# Nanobody substitutions against dephospho-CoA kinase, variant by variant

Target, dephospho-CoA kinase from the TACK group of archaea: MYENIVRYRYVALLGLPGSGKDVAADIISKELGFCQIRMSEVLSSYLSELGVVPTRESLREHGIRLRKEKGPQIIADLTYQRIIKEKAPGFVINGIRNIEEVDFFREKFGDDFISIAIYSPRKLRYLRLVQRNRSGFDRKDYRSFLRDDRVEVELFGLGNAIALADELIVNDGSIEDLKKSLLRILLI
Starting nanobody, numbered sequentially from 1: EVQLQESGGGLVQAGGSLRLSCAASGSISRGSLMGWYRQAPGKQREVVAVISYAGNGRYVDSVKGRFTISRDNAKNTVYLQMNSLKPEDTAVYYCNVILRRTNRILEWGKGTLVTVSS

Predicted structure:
């Protein structure tokens, strides 16, 4: 009913697999007209310009290697360079892996930047991931999920980024609940 | 701790211009936004524009291109330049300070009336 104003033009989304952060990014893009930037796509484009055509799995290994060689914020820097060339009312940045990348964006965008962690209970995340693998039969057991989930936090430092986020949304309800939570944070 | 005083309201013909000022007495943190809200008769108070300490202004769609928010940090003052005024812009205009991190309004001004005649 009332008109609104965005509080931030640069939004970083953080979350573990199955948290709903990709749905959150789509909501922000649709509702606010924000451009979604996926850091994995930025990396893929960068490698393609160098003549490298990685598989989806090897892209992760390239990202790890590049961060080791050039610093943990290197892909965030590439992402920044793409952002400053784009025209949009704002940006939602998805695929952040560590706190150093969040810190990089906060330095570049200042008070116009916010990080939002999208949290869902582990059991719910598991059920969502099982549902997504609907190729007839998928029996990823819960113990394997728990192990992979722990590796994601411990190996990549995503846990630190989530813990230090500016805001937290618990995503255990409907898409409409998630939308309301996002808009409450992002609008005046 | 912070007091806000608006000025510059008045009666103006449609198509005309007014410049509102809001002087703050006291310290305003750099992490705060300053804003202009308005309340038309029978309506709820609504945001019009906000500005960061760095001077980045943002507007609701109905005033984009017509209104400009600005600030002078040395004078602790925020301004709203209102051009191409319409009768639907008639309202009491309030200045405020918003904690950006929590979206909490720390203080309101007393308000200044803007009346736009057709």
């Amino acid at each position: 009913m009332y008109e609104n104003i965005v509080r931030y033009r640069y939004v970083a989304l953080l979350g573990l697999p199955g948290s709903g952060k990709d749905v959150a990014a789509d909501i922000i893009s649709k509702e606010l007209g924000f451009c979604q930037i996926r850091m994995s796509e930025v990396l893929s484009s960068y490698l393609s310009e160098l003549g490298v055509v990685p598989t989806r799995e090897s892209l992760r290994e390239h990202g790890i290697r590049l961060r080791k060689e050039k610093g943990p914020q290197i892909i965030a820097d590439l992402t920044y360079q793409r952002i400053i060339k784009e025209k949009a009312p704002g940006f939602v940045i998805n695929g952040i892996r560590n706190i150093e990348e969040v810190d990089f964006f906060r330095e570049k965008f200042g008070d116009d930047f916010i990080s939002i962690a999208i949290y869902s209970p582990r059991k719910l995340r598991y059920l969502r991931l099982v549902q997504r693998n609907r190729s007839g039969f998928d029996r990823k057991d819960y113990r394997s999920f728990l192990r992979d989930d722990r590796v994601e936090v411990e190996l990549f430092g995503l846990g630190n980024a989530i813990a230090l986020a500016d805001e937290l949304i618990v995503n255990d309800g409907s898409i409409e609940d998630l939308k309301k939570s996002l808009l409450r944070i992002l609008l005046i | 701790e912070v007091q806000l005083q608006e000025s510059g309201g008045g009666l103006v013909q449609a198509g005309g211009s007014l410049r509102l000022s809001c002087a703050a007495s006291g310290s305003i943190s750099r992490g705060s936004l300053m804003g202009w809200y308005r309340q038309a008769p029978g309506k709820q108070r609504e945001v019009v524009a906000v500005i960061s300490y760095a001077g980045n202004g943002r507007y609701v769609d109905s005033v984009k291109g017509r209104f400009t928010i600005s600030r002078d940090n040395a004078k602790n003052t925020v301004y709203l330049q209102m051009n191409s005024l319409k009768p639907e812009d008639t309202a009491v205009y309030y200045c405020n300070v918003i904690l950006r991190r929590t979206n909490r309004i720390l203080e309101w001004g007393k308000g200044t009336l803007v009346t736009v005649s057709s």

Every structure and every binding outcome below is computed; nothing here has been measured.

## 1. L33Q

Our model estimates that L33Q diminishes binding, so the parent sequence stays as it is. Leu33 is in CDR1, where it makes only slight contact with the target's Ile188. With Gln33 the model finds no placement it trusts. A likely reason is polarity: an amide is a poorer neighbor for an aliphatic isoleucine than leucine is.

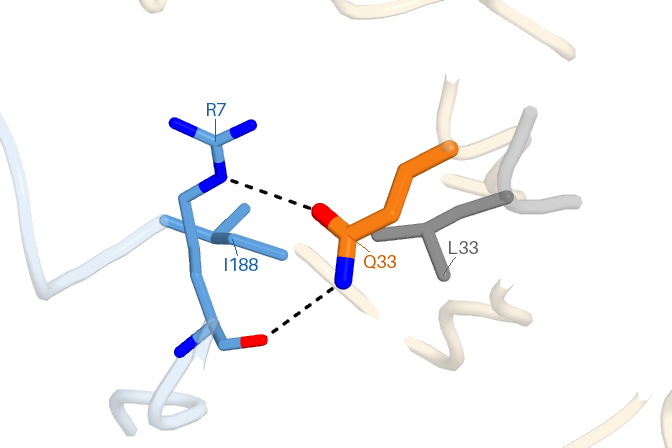
Close-up of L33Q, with the old side chain in gray, the new one in orange, and the target's Arg7 and Ile188 in blue. The close-ups each come from a single predicted structure, whose polar contacts are dashed; a bond that most other predictions lack is treated as absent in the text.

## 2. L33I, G57S and R58I

Relative to the parent sequence, L33I, G57S and R58I together make the nanobody a predicted poorer binder of the target, and none is kept. Arg58, in CDR2, has the most to lose: it packs on the target's Ile5 and Arg9, forms a salt bridge with Asp112, and its side chain hydrogen-bonds to the backbone of Arg7. Leu33 and Gly57 only graze Ile188 and Arg9. The variant has no reliable pose. Isoleucine cannot replace arginine's charge, which may matter here, but the three substitutions are not separated.

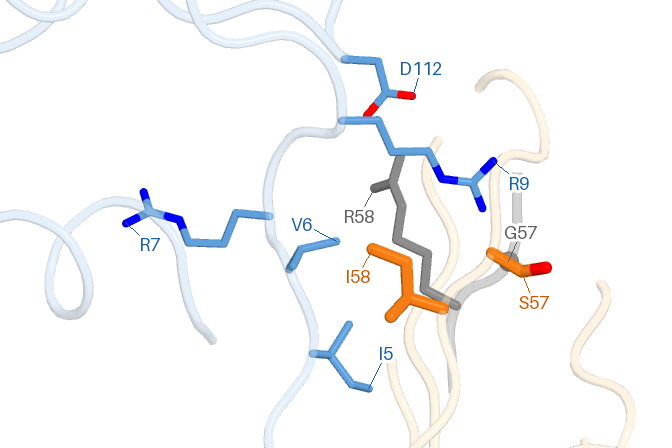
Close-up of R58I and G57S, the variant laid onto the earlier design's pose, with the target's Ile5, Val6, Arg7, Arg9 and Asp112.

## 3. R30Q, G57R and I98V

After R30Q, G57R and I98V, the nanobody is predicted to bind more loosely, and the parent sequence is retained. All three positions sit at the edge of the interface: Arg30 (CDR1) lightly touches the target's Asp111, Gly57 (CDR2) Arg9, and Ile98 (CDR3) Ile188. No dependable pose emerges for the variant. G57R would bring a positive charge toward the target's Arg9, a plausible source of repulsion, though the blame cannot be assigned to one substitution.

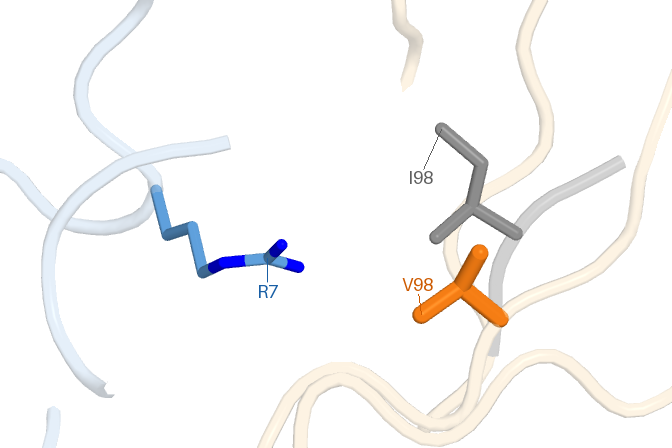
Close-up of I98V, with the target's Arg7.

## 4. N56S

Our model estimates that N56S boosts binding, and Ser56 goes into the new parent sequence. Asn56, in CDR2, has no lasting contact with the target. Ser56 makes light contact with the target's Arg9 and Asp112. The gain may come from a small polar side chain sitting comfortably beside two charged residues, but contacts this faint explain little.

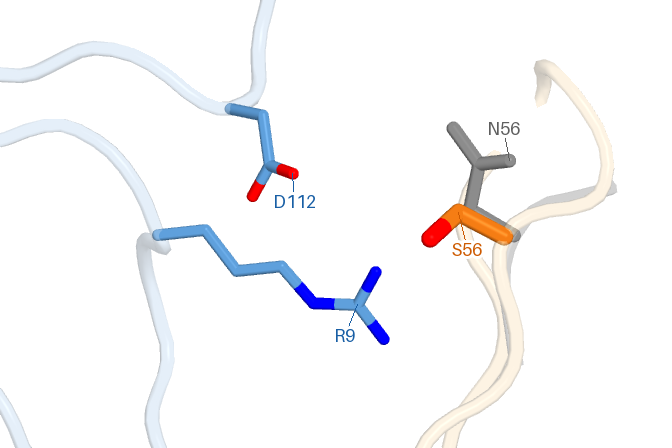
Close-up of N56S, with the target's Arg9 and Asp112.

## 5. R58S, R100K and T102H

Relative to the parent sequence, R58S, R100K and T102H together make a far poorer binder, by prediction, and all three are dropped. Arg58 (CDR2) and Arg100 (CDR3) each form a salt bridge with the target's Asp112. Arg100 also hydrogen-bonds to Arg7 and Tyr8 through its own backbone, and to the backbones of Arg7 and Asp111 through its side chain. Thr102 only brushes Arg7. The new side chains have no trustworthy placement. Serine's lack of charge at 58 probably hurts, but nothing isolates it from the other two changes.

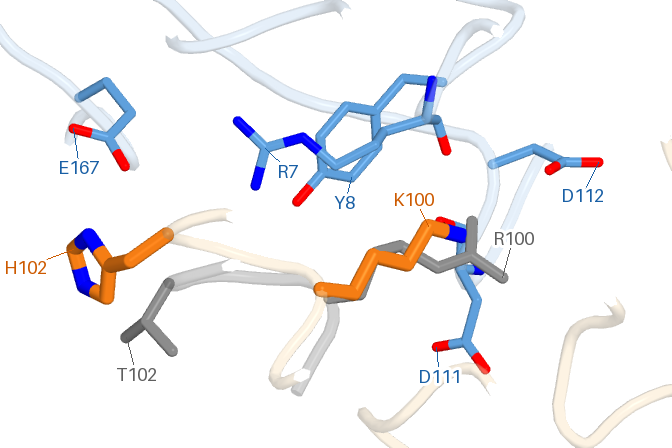
Close-up of R100K and T102H, with the target's Arg7, Tyr8, Asp111, Asp112 and Glu167.

## 6. R58Y and R101L

After R58Y and R101L, the nanobody is predicted to bind much more loosely, so the parent sequence stands. Arg58 packs on the target's Ile5, Val6 and Arg9 and pairs with Asp112. Arg101, in CDR3, forms a salt bridge with the target's Asp166 and hydrogen-bonds to the backbone of Phe113, despite having the target's Arg106 nearby. The model cannot place the variant with confidence. Both substitutions remove a positive charge that faces an aspartate, which probably accounts for much of the loss, in shares unknown.

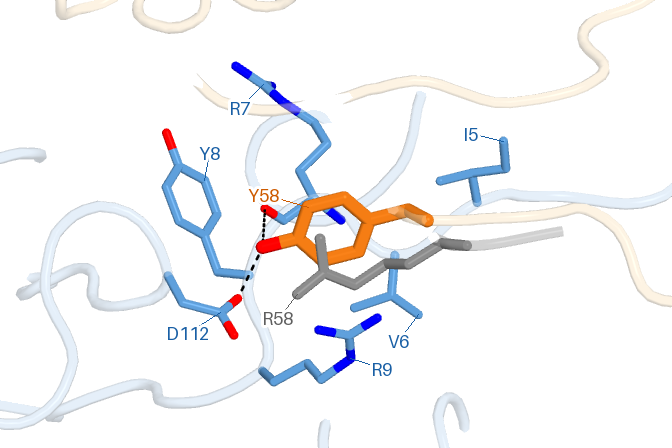
Close-up of R58Y, with the target's Ile5, Val6, Arg7, Tyr8, Arg9 and Asp112.

## 7. A54G

Our model estimates that A54G greatly diminishes binding, and the parent sequence keeps Ala54. This CDR2 residue has no lasting contact with the target, and the glycine variant yields no pose worth trusting. The contacts don't explain the size of the drop.

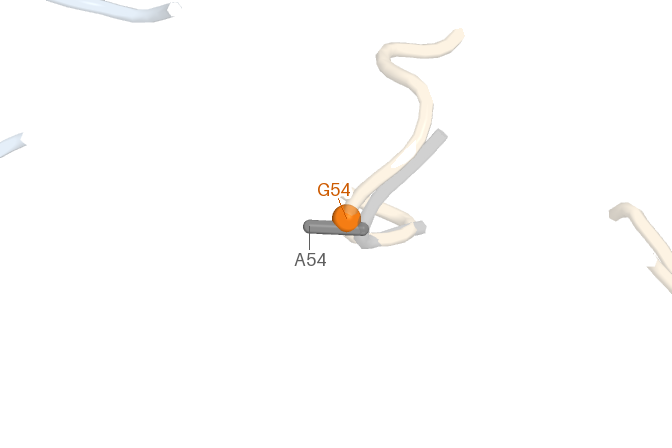
Close-up of A54G, the variant laid onto the earlier design's pose, with no target residue close enough to be drawn.

## 8. S56R

Relative to the parent sequence, S56R makes the nanobody a poorer binder, according to the prediction, so Ser56 remains. Ser56 lightly touches the target's Arg9 and Asp112, whereas Arg56 cannot be placed confidently. Arginine could in principle pair with Asp112, but it would also bring a bulky positive charge near Arg9, and that repulsion may dominate.

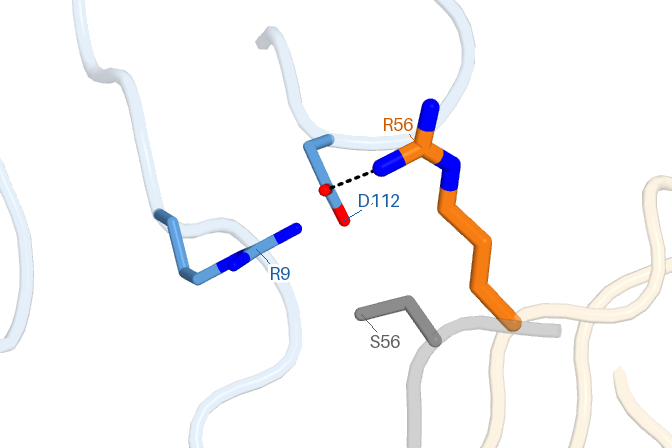
Close-up of S56R, with the target's Arg9 and Asp112.

## 9. S56D and R100Q

After S56D and R100Q, the nanobody is predicted to bind more tightly, and both substitutions enter the new parent sequence. Asp56 gains a salt bridge with the target's Arg9, although it also sits near the like-charged Asp112. Gln100 gives up arginine's salt bridge with Asp112 and its packing on Tyr8, but keeps the hydrogen bonds to Arg7, Tyr8 and Asp111. The new Asp56–Arg9 charge pair may drive the gain; this variant alone cannot divide the credit.

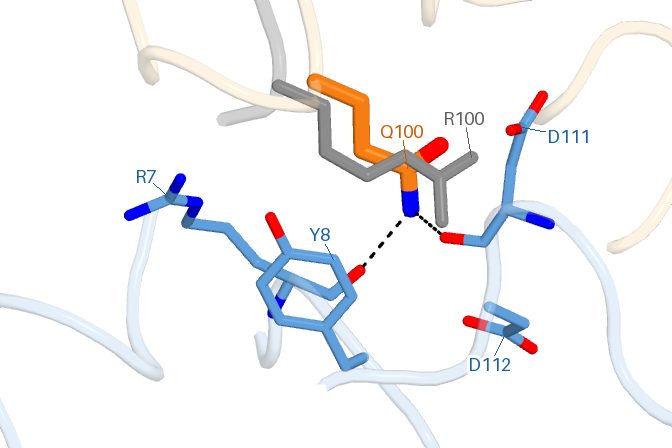
Close-up of R100Q, with the target's Arg7, Tyr8, Asp111 and Asp112.

## 10. D56S

Our model estimates that D56S diminishes binding, so Asp56 stays. Ser56 replaces the salt bridge to the target's Arg9 with hydrogen bonds to Arg9 and Asp112, while the binder's Gln100 shifts its packing from Asp111 to Tyr8. With only one substitution made, the likeliest reason is the lost charge pair with Arg9.

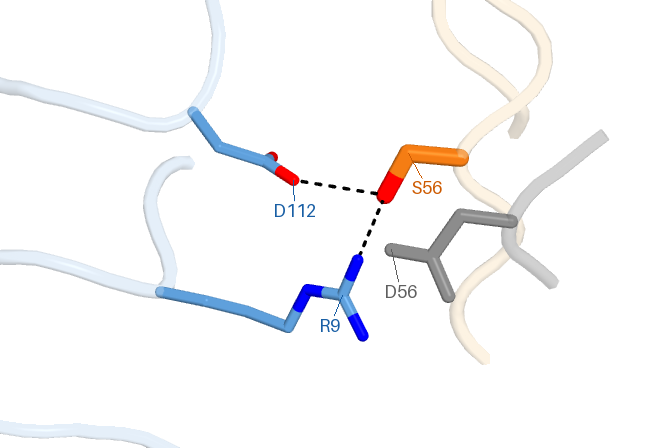
Close-up of D56S, with the target's Arg9 and Asp112.

## 11. R101A

Relative to the parent sequence, R101A makes a far poorer binder in the model's estimate, and Arg101 is retained. Its side chain forms a salt bridge with the target's Asp166 and hydrogen-bonds to the backbone of Phe113; its own backbone also hydrogen-bonds to Arg7. Alanine can make neither side-chain interaction, which probably explains the loss, and the variant has no dependable pose.

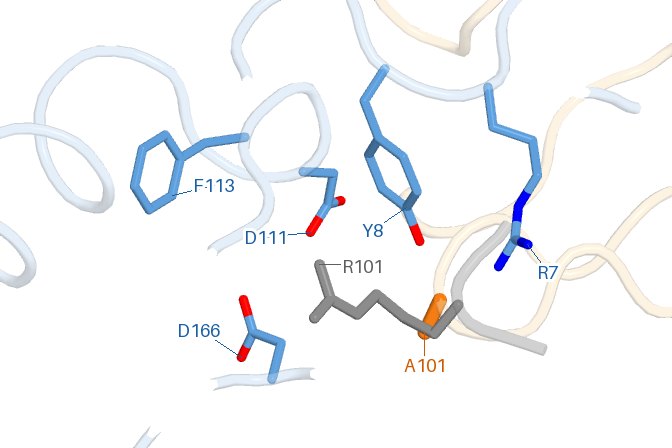
Close-up of R101A, the variant laid onto the earlier design's pose, with the target's Arg7, Tyr8, Asp111, Phe113 and Asp166.

## 12. M34V

After M34V, the nanobody is predicted to bind more tightly, and Val34 joins the parent sequence. Position 34 is in CDR1, and neither methionine nor valine has a lasting contact with the target. The predicted benefit therefore has no visible cause at the interface.

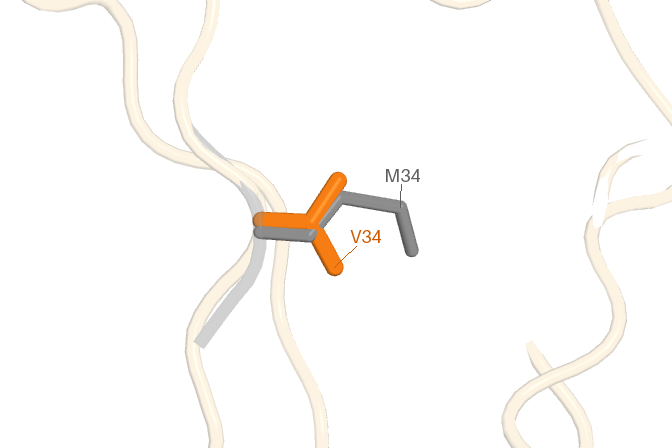
Close-up of M34V, with no target residue close enough to be drawn.

## 13. L33N

Our model estimates that L33N greatly diminishes binding, so Leu33 stays. The leucine's light contact with the target's Ile188 gives way to an asparagine the model cannot place reliably. Putting a polar amide beside an aliphatic residue is a reasonable suspect, though so faint a contact hardly accounts for so large a drop.

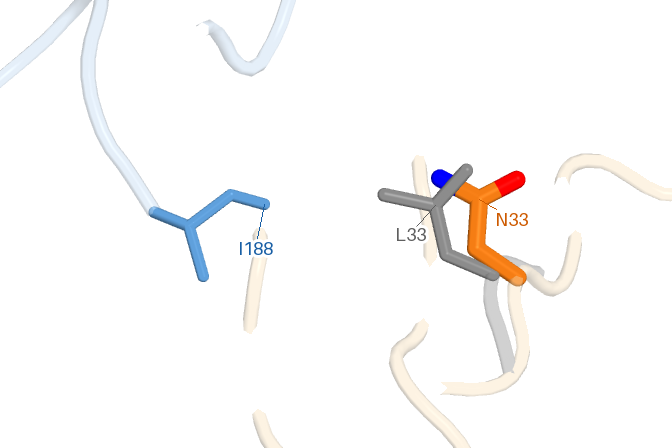
Close-up of L33N, the variant laid onto the earlier design's pose, with the target's Ile188.

## 14. R104E

Relative to the parent sequence, R104E makes a roughly equivalent binder, by prediction, and it is not carried forward. Neither Arg104 nor Glu104, in CDR3, has a lasting contact with the target. That probably explains why even a reversed charge matters little. The binder's Gln44 does lose its packing on the target's Tyr2, with no clear effect on the outcome.

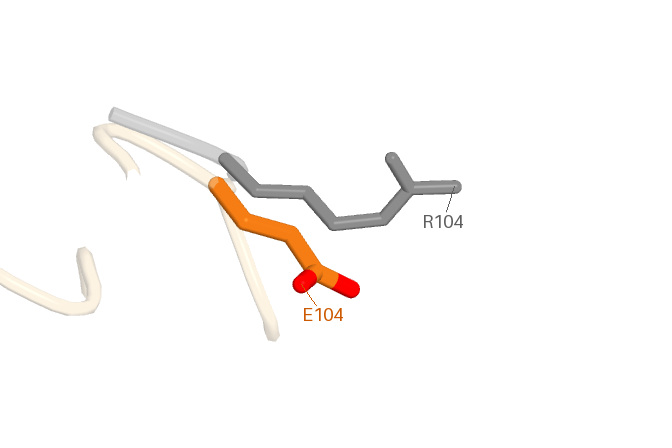
Close-up of R104E, with no target residue close enough to be drawn.

## 15. D56N, I98R and Q100R

After D56N, I98R and Q100R, the nanobody is predicted to bind more loosely, and the parent sequence is unchanged. Asn56 loses the salt bridge with the target's Arg9 and only grazes Asp112. Arg98 packs on Ile188, and Arg100 gains a salt bridge with Asp112. The added contacts do not translate into a better prediction. Losing the charge pair at 56 may contribute, but the three effects are not separated.

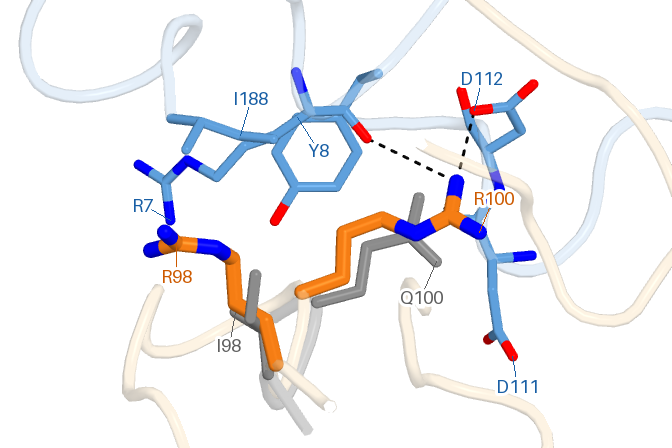
Close-up of Q100R and I98R, with the target's Arg7, Tyr8, Asp111, Asp112 and Ile188.

## 16. S32T, A54G and D56S

Our model estimates that S32T, A54G and D56S together boost binding, and all three are adopted. Thr32, in CDR1, has no lasting contact with the target, as was true of Ser32. Gly54 gains a backbone hydrogen bond to the target's Asp111. Ser56 trades the salt bridge with Arg9 for a hydrogen bond to Asp112, which may ease the charge clash Asp56 had there. Nothing shows which substitution matters most.

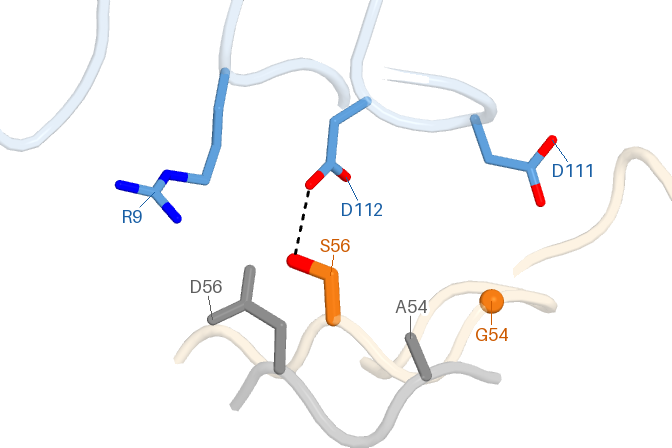
Close-up of D56S and A54G, with the target's Arg9, Asp111 and Asp112.

## The best design

That last variant is the best overall, predicted to bind far better than the starting nanobody. It carries S32T, M34V, A54G, N56S and R100Q.

Final sequence: EVQLQESGGGLVQAGGSLRLSCAASGSISRGTLVGWYRQAPGKQREVVAVISYGGSGRYVDSVKGRFTISRDNAKNTVYLQMNSLKPEDTAVYYCNVILQRTNRILEWGKGTLVTVSS

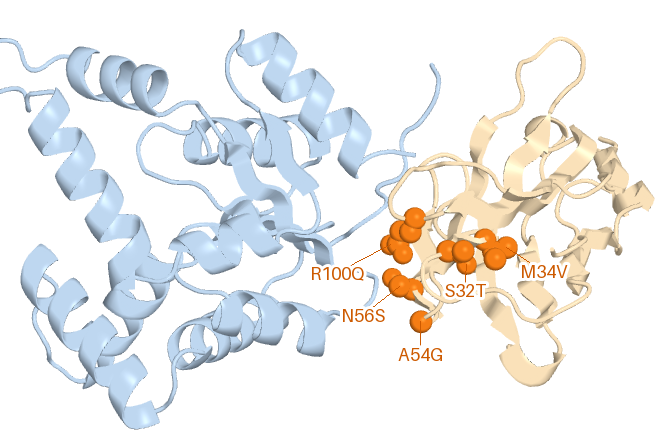
The whole final complex, target in pale blue and binder in pale orange, with the side chains that differ from the start shown as orange spheres.

## What this target wants from a binder

The predictions favor a binder that lines the target's Glu3–Arg9 stretch and reaches its acidic Asp111, Asp112 and Asp166. Val47, Val50 and Val60 supply small aliphatic packing around Ile5, and Ser62 hydrogen-bonds to Glu3; these positions were never varied, so their importance is inferred from contacts alone.

Arginine is favored at 101, where the change to alanine alone is predicted to cost a great deal. It also looks right at 58, facing Asp112: serine, isoleucine and tyrosine all came with predicted losses, though always alongside other changes. At 100, glutamine serves in the best design, keeping the hydrogen bonds without arginine's charge, but its own contribution was never isolated.

Position 56 suits a small polar or acidic side chain, and arginine is best avoided. Whether serine or aspartate is preferred seems to depend on the surroundings. Glycine at 54 is similarly conditional, poor alone in an earlier parent sequence yet part of the best design. Leucine should stay at 33, where polar amides are predicted to do worse. Valine at 34 is favored for reasons the contacts don't show, and 104 appears tolerant. Whether any of these designs truly binds remains unknown.